Minibinder variants against a Chitinophagaceae thioredoxin-related protein

The binder covers a mixed surface on a thioredoxin-related protein from Chitinophagaceae. A small nonpolar patch lies at one end, a strand bearing a lysine and a polar loop fill the middle, and aromatic side chains sit at the other end.

Target sequence: MKKYLTLLLAMFLSGAGLVCAQSGKLPPFKIVKSDAKLYRATELPMGKPILLIYFSPDCDHCKVMMDAFFKRVHDFDKASVVMITYFPLAAVNQFVKEHKIYKYPNIITGTEGNSFFLRNYYKMTGVPFAALYDKNGNLISSYMQHVPLTELADQLHKL

Starting minibinder, 63 residues: VLTKEELRQELALEDVYMENFEEEMREYVEMGQMSPQEAQMNIMQMRMMIEMMERRLRRAIAA

Modelled complex:
Amino acid sequence: MKKYLTLLLAMFLSGAGLVCAQSGKLPPFKIVKSDAKLYRATELPMGKPILLIYFSPDCDHCKVMMDAFFKRVHDFDKASVVMITYFPLAAVNQFVKEHKIYKYPNIITGTEGNSFFLRNYYKMTGVPFAALYDKNGNLISSYMQHVPLTELADQLHKL
Amino acid sequence: VLTKEELRQELALEDVYMENFEEEMREYVEMGQMSPQEAQMNIMQMRMMIEMMERRLRRAIAA
């Protein structure tokens, strides 16, 4: 068993008693960004659609989806894009550097760390995960394991 | 594989992660989506997990 996965998995399995109501509203997530600062869901710009992407840096499906996303990143300029992992902050730093996130002011990247709040909120059984919200924070669509970027872009453009 | 500096950074963040979790549980109770008893149980379980993670990180730094 992978050493870092063992540490994280033990905490995640103990969270089986968490009760997260499924809601059509953006959850009140809290993440730590690459600069080690906290970022809350309430800090997102008002009046913009939100694309939440939950990923793991060591996931092949996540890497393929992210490569495709950045090839067409401007399809998502209308949205605040929040890219969230549970891996340590060092992994966020590497992801930000690899994809040159500084070029995209609409993209926020961070980790929820050991809380696993979003994993329980969405009842995630796999990654990558994506959820699209309208300008009022109402859920439009969500996808697990297979994230259809063309469909998400089409949905976003109708908002 | 994290460096010792990266491990120390992660250790320093454990309190932030615990505080975030407690706030998230309180917000769920305020929204009527979790009972206070469920929130307290989840907070206790998370605190135990955070303490275990801190010990593992300290051992990794010391090695």

Helix 1 of the binder supplies most of the starting interface. Its early turns meet target P88, L89 and A90, its middle lies against target V32 and the loop from E112 to S115, and its later turns reach target P28, K30, R40, F117 and Y121. Binder helix 2 adds contacts at the same target loop. All structures and effects on binding described here are computed, not measured.

Trial 1. With E14Q/E27D, predicted affinity increases greatly over the starting design, and the pair becomes the running best. Both helix 1 positions keep their roles: Q14 hydrogen bonds to target N114, and the shorter D27 still rests against target P28 and forms a salt bridge with K30. Elsewhere, binder L13 gains contact with target V32, and binder M31 with target P28. The helix may be seated more closely, but this trial alone cannot assign the gain to either swap.

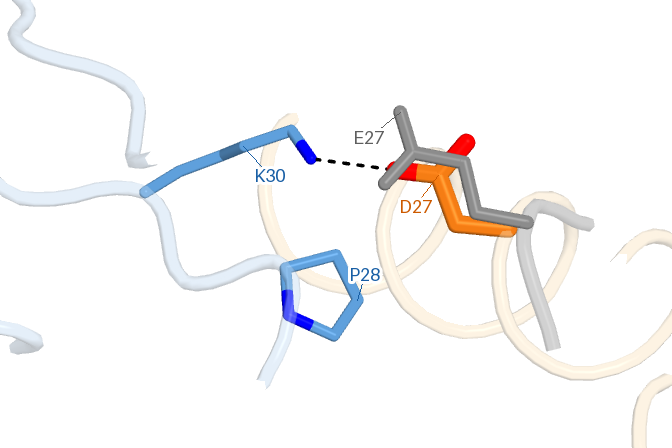
E27D beside target P28 and K30, with the old side chain gray, the new one orange and target residues blue. In every panel, a dashed line is a polar contact in that particular model; the text counts only contacts that most of the models share.

Trial 2. Q33N/Q45M is predicted to be neutral, and the running best stands. In the binder's loop, position 33 trades a contact with target Q22 for one with A21. Position 45, on helix 2, makes no lasting contact with the target as either glutamine or methionine, which fits the lack of effect.

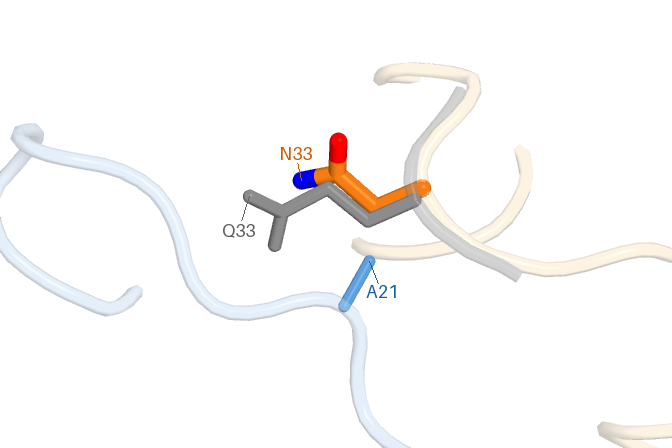
Q33N near target A21, with the old binder laid onto the new pose.

Trial 3. Q14T/V16F is predicted to be severely damaging and is set aside. In the running best, Q14 hydrogen bonds to target N114, while V16 only grazes target V32. The variant cannot be placed reliably on the target, so its contacts are unknown. Threonine may be too short for the hydrogen bond and is less suited to a helix, while phenylalanine may be too bulky, but the two effects cannot be separated.

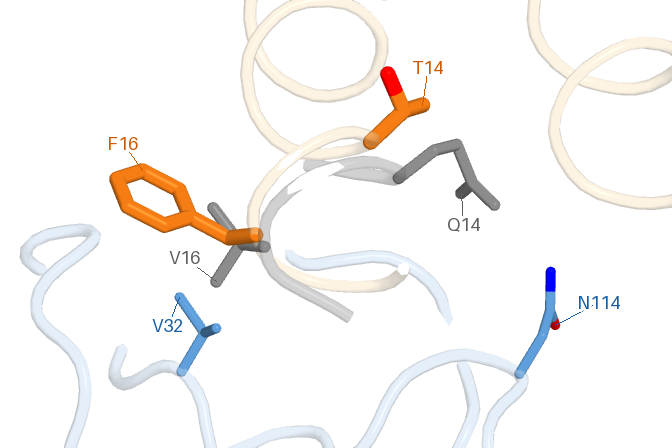
V16F and Q14T with target V32 and N114.

Trial 4. Under E10R/Y17F, the modelled interaction gets much weaker, and neither swap is kept. Binder E10 ordinarily lies against target P88 and hydrogen bonds to the backbone of L89, while binder Y17 covers target V32, T111, E112 and G113. No dependable structure of the new complex emerges. Arginine reverses the charge and cannot accept a hydrogen bond as glutamate does, and phenylalanine lacks the tyrosine hydroxyl, so either could contribute.

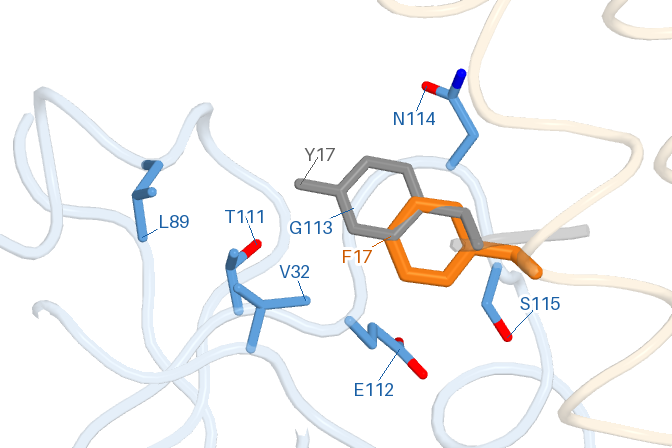
Y17F among target V32, L89 and the stretch from T111 to S115.

Trial 5. M46L is predicted to be beneficial and joins the running best. This helix 2 residue sits against target S115 before and after. The differences appear on helix 1, where binder F21 gains contact with target F117 as binder Y28 loses it, and binder E24 picks up target F29. Leucine is branched and less flexible than methionine, so it may help settle the neighboring side chains against the target.

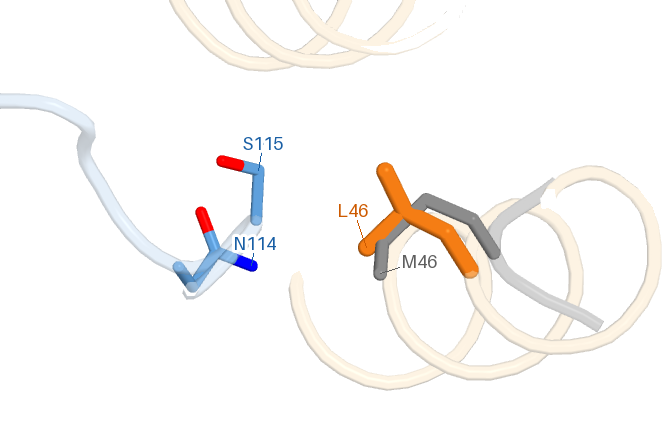
M46L next to target N114 and S115.

Trial 6. With L46Q, predicted affinity decreases, so leucine stays. Glutamine exchanges the contact with target S115 for a hydrogen bond to the backbone of N114. Target F117 also loses binder F21 and regains binder Y28. Nonpolar packing seems to be worth more here than the new bond, perhaps because an amide must shed water to enter the interface.

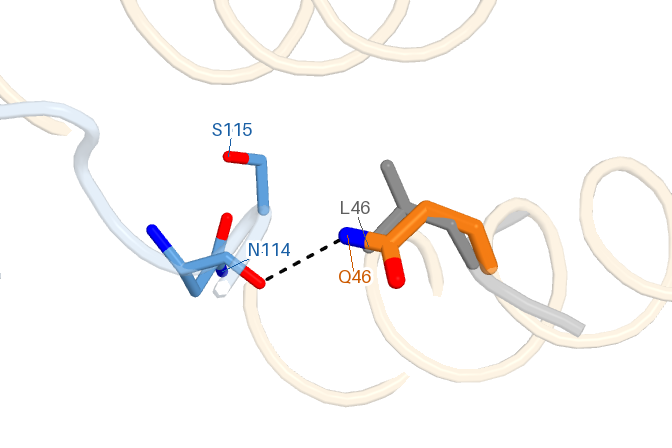
L46Q alongside target N114 and S115.

Trial 7. E24V/D27M is predicted to be strongly deleterious and is dropped. V24 still touches target K30 and F117, but loses F29 and cannot make glutamate's hydrogen bond to the K30 backbone. M27 keeps target P28 without the salt bridge to K30. The binder shifts, its E23 pairs with target K30, and its Y28 leaves target Y121 for P28 and F117. Losing the original polar contacts is a plausible cause, though each swap's share is unknown.

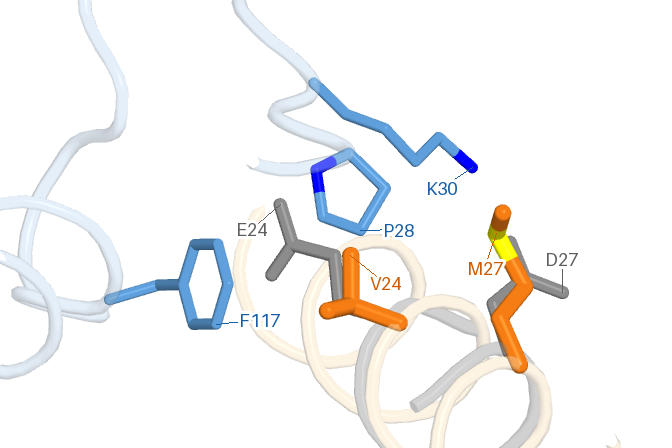
E24V and D27M with target P28, K30 and F117, the old binder overlaid on the new pose.

Trial 8. D27E is predicted to be tolerated, with no real change, and the running best keeps D27. Either acid lies against target P28 and forms the salt bridge with K30, so side chain length appears to matter little. Because this swap undoes half of trial 1 at no evident cost, it points to E14Q as the likelier source of that gain, although L46 is now present too.

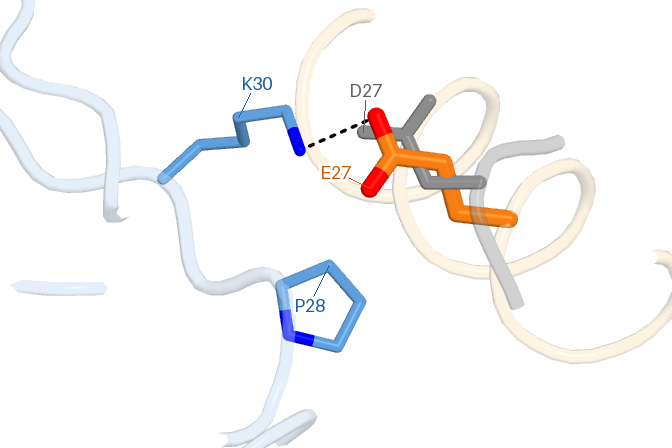
D27E beside target P28 and K30.

Trial 9. L2F/E24Q leaves predicted affinity about the same and is not carried forward. Near the binder's N terminus, the larger F2 reaches target A90 as well as P88. Q24 keeps target K30 and F117, loses F29, and hydrogen bonds to the backbone of P28 instead of K30. As the binder moves, its E23 replaces its D27 in the salt bridge to target K30. An amide may therefore serve at position 24, unless F2 is masking a loss.

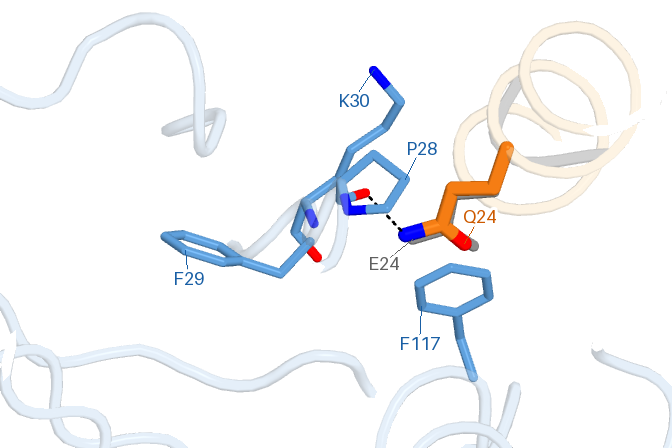
E24Q with target P28, F29, K30 and F117, the old binder superimposed on the new pose.

Trial 10. E10Q/E24F makes the modelled interaction far weaker, leaving the running best unchanged. Q10 moves from target P88 and L89 to A90 and N93, bonding to the A90 backbone. F24 gives up the hydrogen bond to target K30 and lies across K30, I31, V32 and L38. The displaced binder also loses the contacts of its L2, E6 and Q14 with target P88, A90 and N114, respectively. New nonpolar contacts apparently do not repay this disruption along the helix.

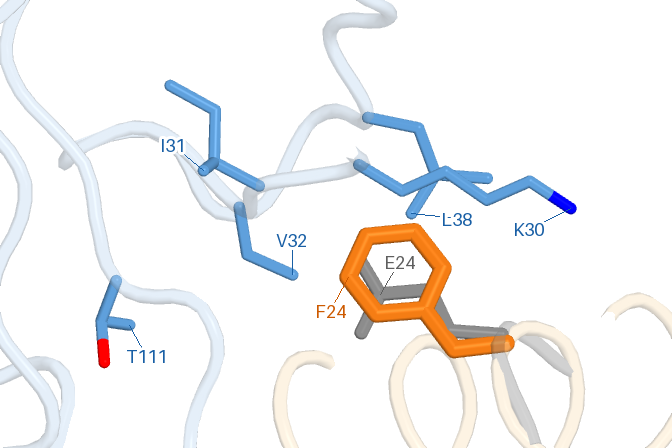
E24F near target K30, I31, V32 and L38, with the old binder laid onto the new pose.

Trial 11. Y17F alone is predicted to be damaging, and tyrosine is retained. The ring still covers target V32, T111, E112 and G113, and binder Y28 gains target F117, so the contacts do not explain the loss. The hydroxyl may suit the polar edge of the target loop. The larger drop in trial 4 suggests that E10R carries its own cost, though that variant also lacks M46L.

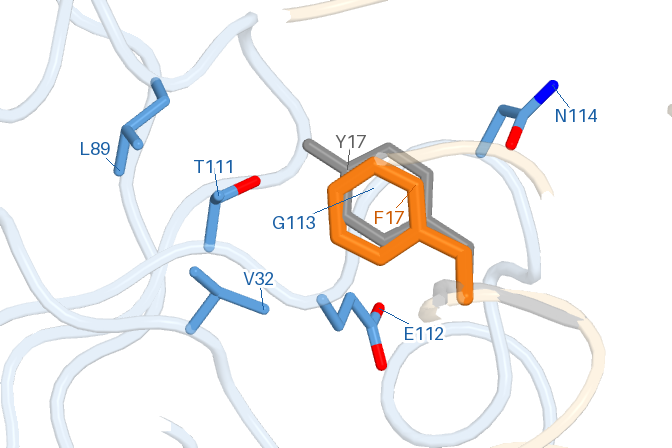
Y17F with target V32, L89 and T111 through N114.

Trial 12. With Y28R, predicted affinity decreases sharply, and the swap is discarded. Tyrosine, late in helix 1, rests against target Y121, whereas arginine only brushes F117 and Y121. The binder changes position, its Y17 losing target V32 and T111 and its F21 losing target F117. A flexible, charged side chain seems a poor match for this aromatic patch, with consequences further along the helix.

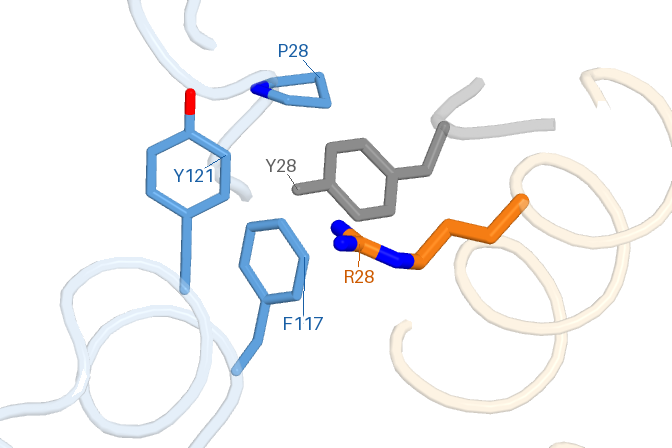
Y28R near target P28, F117 and Y121.

Trial 13. E6N/D27S is predicted to be highly deleterious, so the running best holds. Before the swaps, E6 touches target A90, and D27 meets target P28 and pairs with K30. Afterwards the binder's placement is too uncertain to read. Serine cannot form a salt bridge, and asparagine favors a helix less than glutamate does, but these remain possible reasons only.

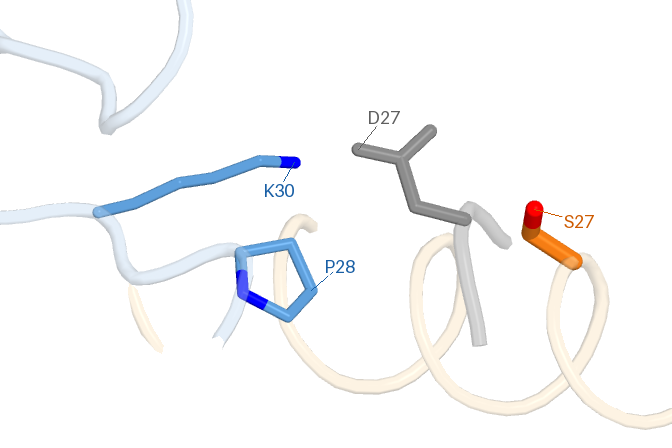
D27S next to target P28 and K30.

Trial 14. Q33G/E54K is predicted to be advantageous, and both swaps enter the running best. Neither loop position 33 nor helix 2 position 54 holds a consistent contact with the target before or after, so the interface offers no direct explanation. Glycine could ease the turn between the helices, and lysine could alter the charge balance of an acidic binder. Neither is tested alone.

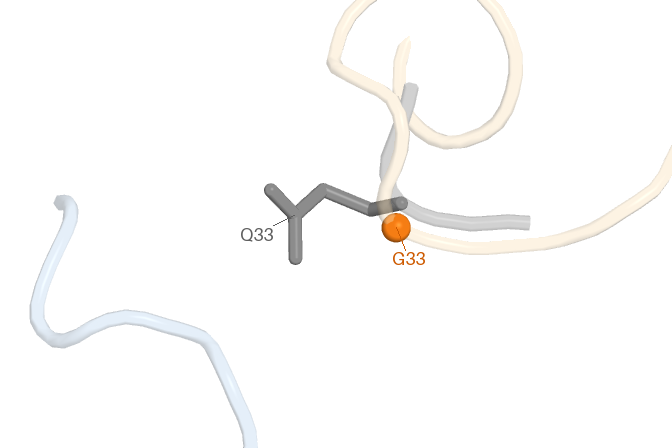
Q33G, with no target residue close enough to be drawn.

Trial 15. With Y17Q/E24Y, the modelled interaction gets much weaker, and the pair is not adopted. The swaps remove the ring that covers target V32 and T111 through G113, along with the carboxylate that bonds to the target K30 backbone. The variant yields no trustworthy binding arrangement. Altering both central positions probably leaves helix 1 poorly anchored.

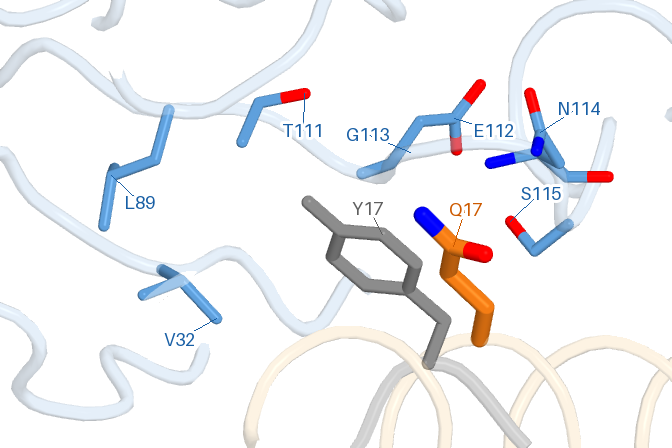
Y17Q among target V32, L89 and T111 through S115.

Trial 16. E24D/Y28M lowers predicted affinity, and the running best stays as it is. In a shifted complex, D24 keeps target F117 and forms a salt bridge with K30, but loses F29 and the backbone hydrogen bond. M28 touches target P28 and F117 in addition to Y121. Aspartate may be too short to reach the backbone, or methionine may be an imperfect substitute for a ring despite its wider contact.

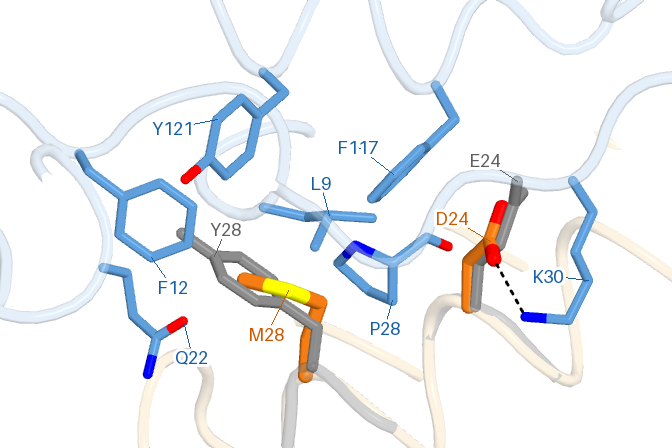
E24D and Y28M with target residues including P28, K30, F117 and Y121, the old binder overlaid on the new pose.

Trial 17. V16L/E24L is predicted to be very damaging and is not kept. Position 16 remains at the fringe, skimming target V32 and now A36 instead of L38. L24 lies against target P28, K30 and F117 with no hydrogen bond. Binder E23 and Y28 gain contacts, while binder Y17, F21 and D27 lose target E112, F117 and P28, respectively. The result fits a need for a polar tip at position 24, though V16L may contribute.

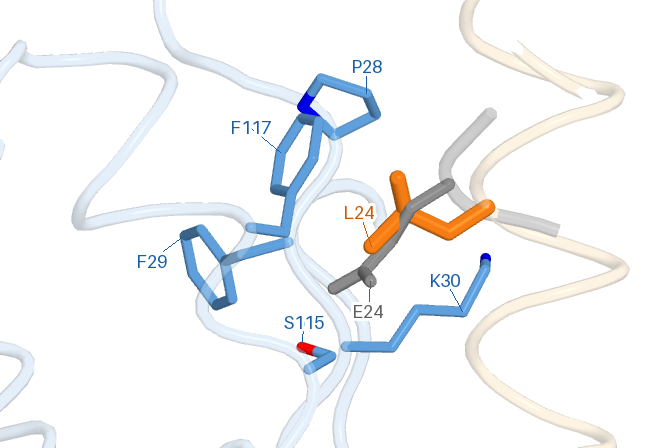
E24L with target P28, F29, K30, S115 and F117.

The best design overall comes from trial 14 and carries E14Q/E27D/Q33G/M46L/E54K. Its predicted affinity is far higher than that of the starting design, and its interface is modelled with confidence.

Final sequence: VLTKEELRQELALQDVYMENFEEEMRDYVEMGGMSPQEAQMNIMQLRMMIEMMKRRLRRAIAA

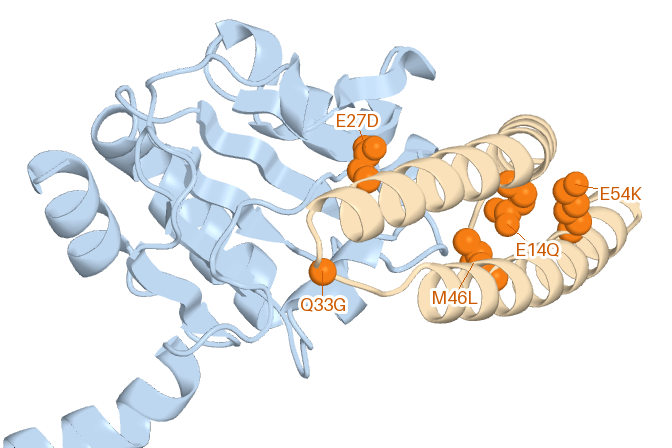
The whole final complex, with the target pale blue, the binder pale orange and side chains that differ from the start shown as orange spheres.

For this target, the predictions favor a long helix that combines packing with well-placed hydrogen bonds. At binder position 10 they favor glutamate, which bonds to the target L89 backbone, and at 14 probably glutamine, facing target N114. Position 24 appears to need a long polar side chain that reaches the target backbone near K30, either glutamate or possibly glutamine. These preferences are inferred from paired swaps.

Single swaps give firmer guidance. The predictions favor tyrosine over phenylalanine at binder position 17, against target V32 and T111 through G113, and tyrosine over arginine at 28, against target Y121. Leucine does better than methionine or glutamine at binder position 46, beside target S115, and either acid serves at 27, opposite target K30. Binder positions 33, 45 and 54 lie outside the main interface and appear to leave room for variation. The modelled results argue against nonpolar or aromatic residues at 24, a positive charge at 28 and a polar residue at 46, and more tentatively against arginine at 10 or removing the acid at 27.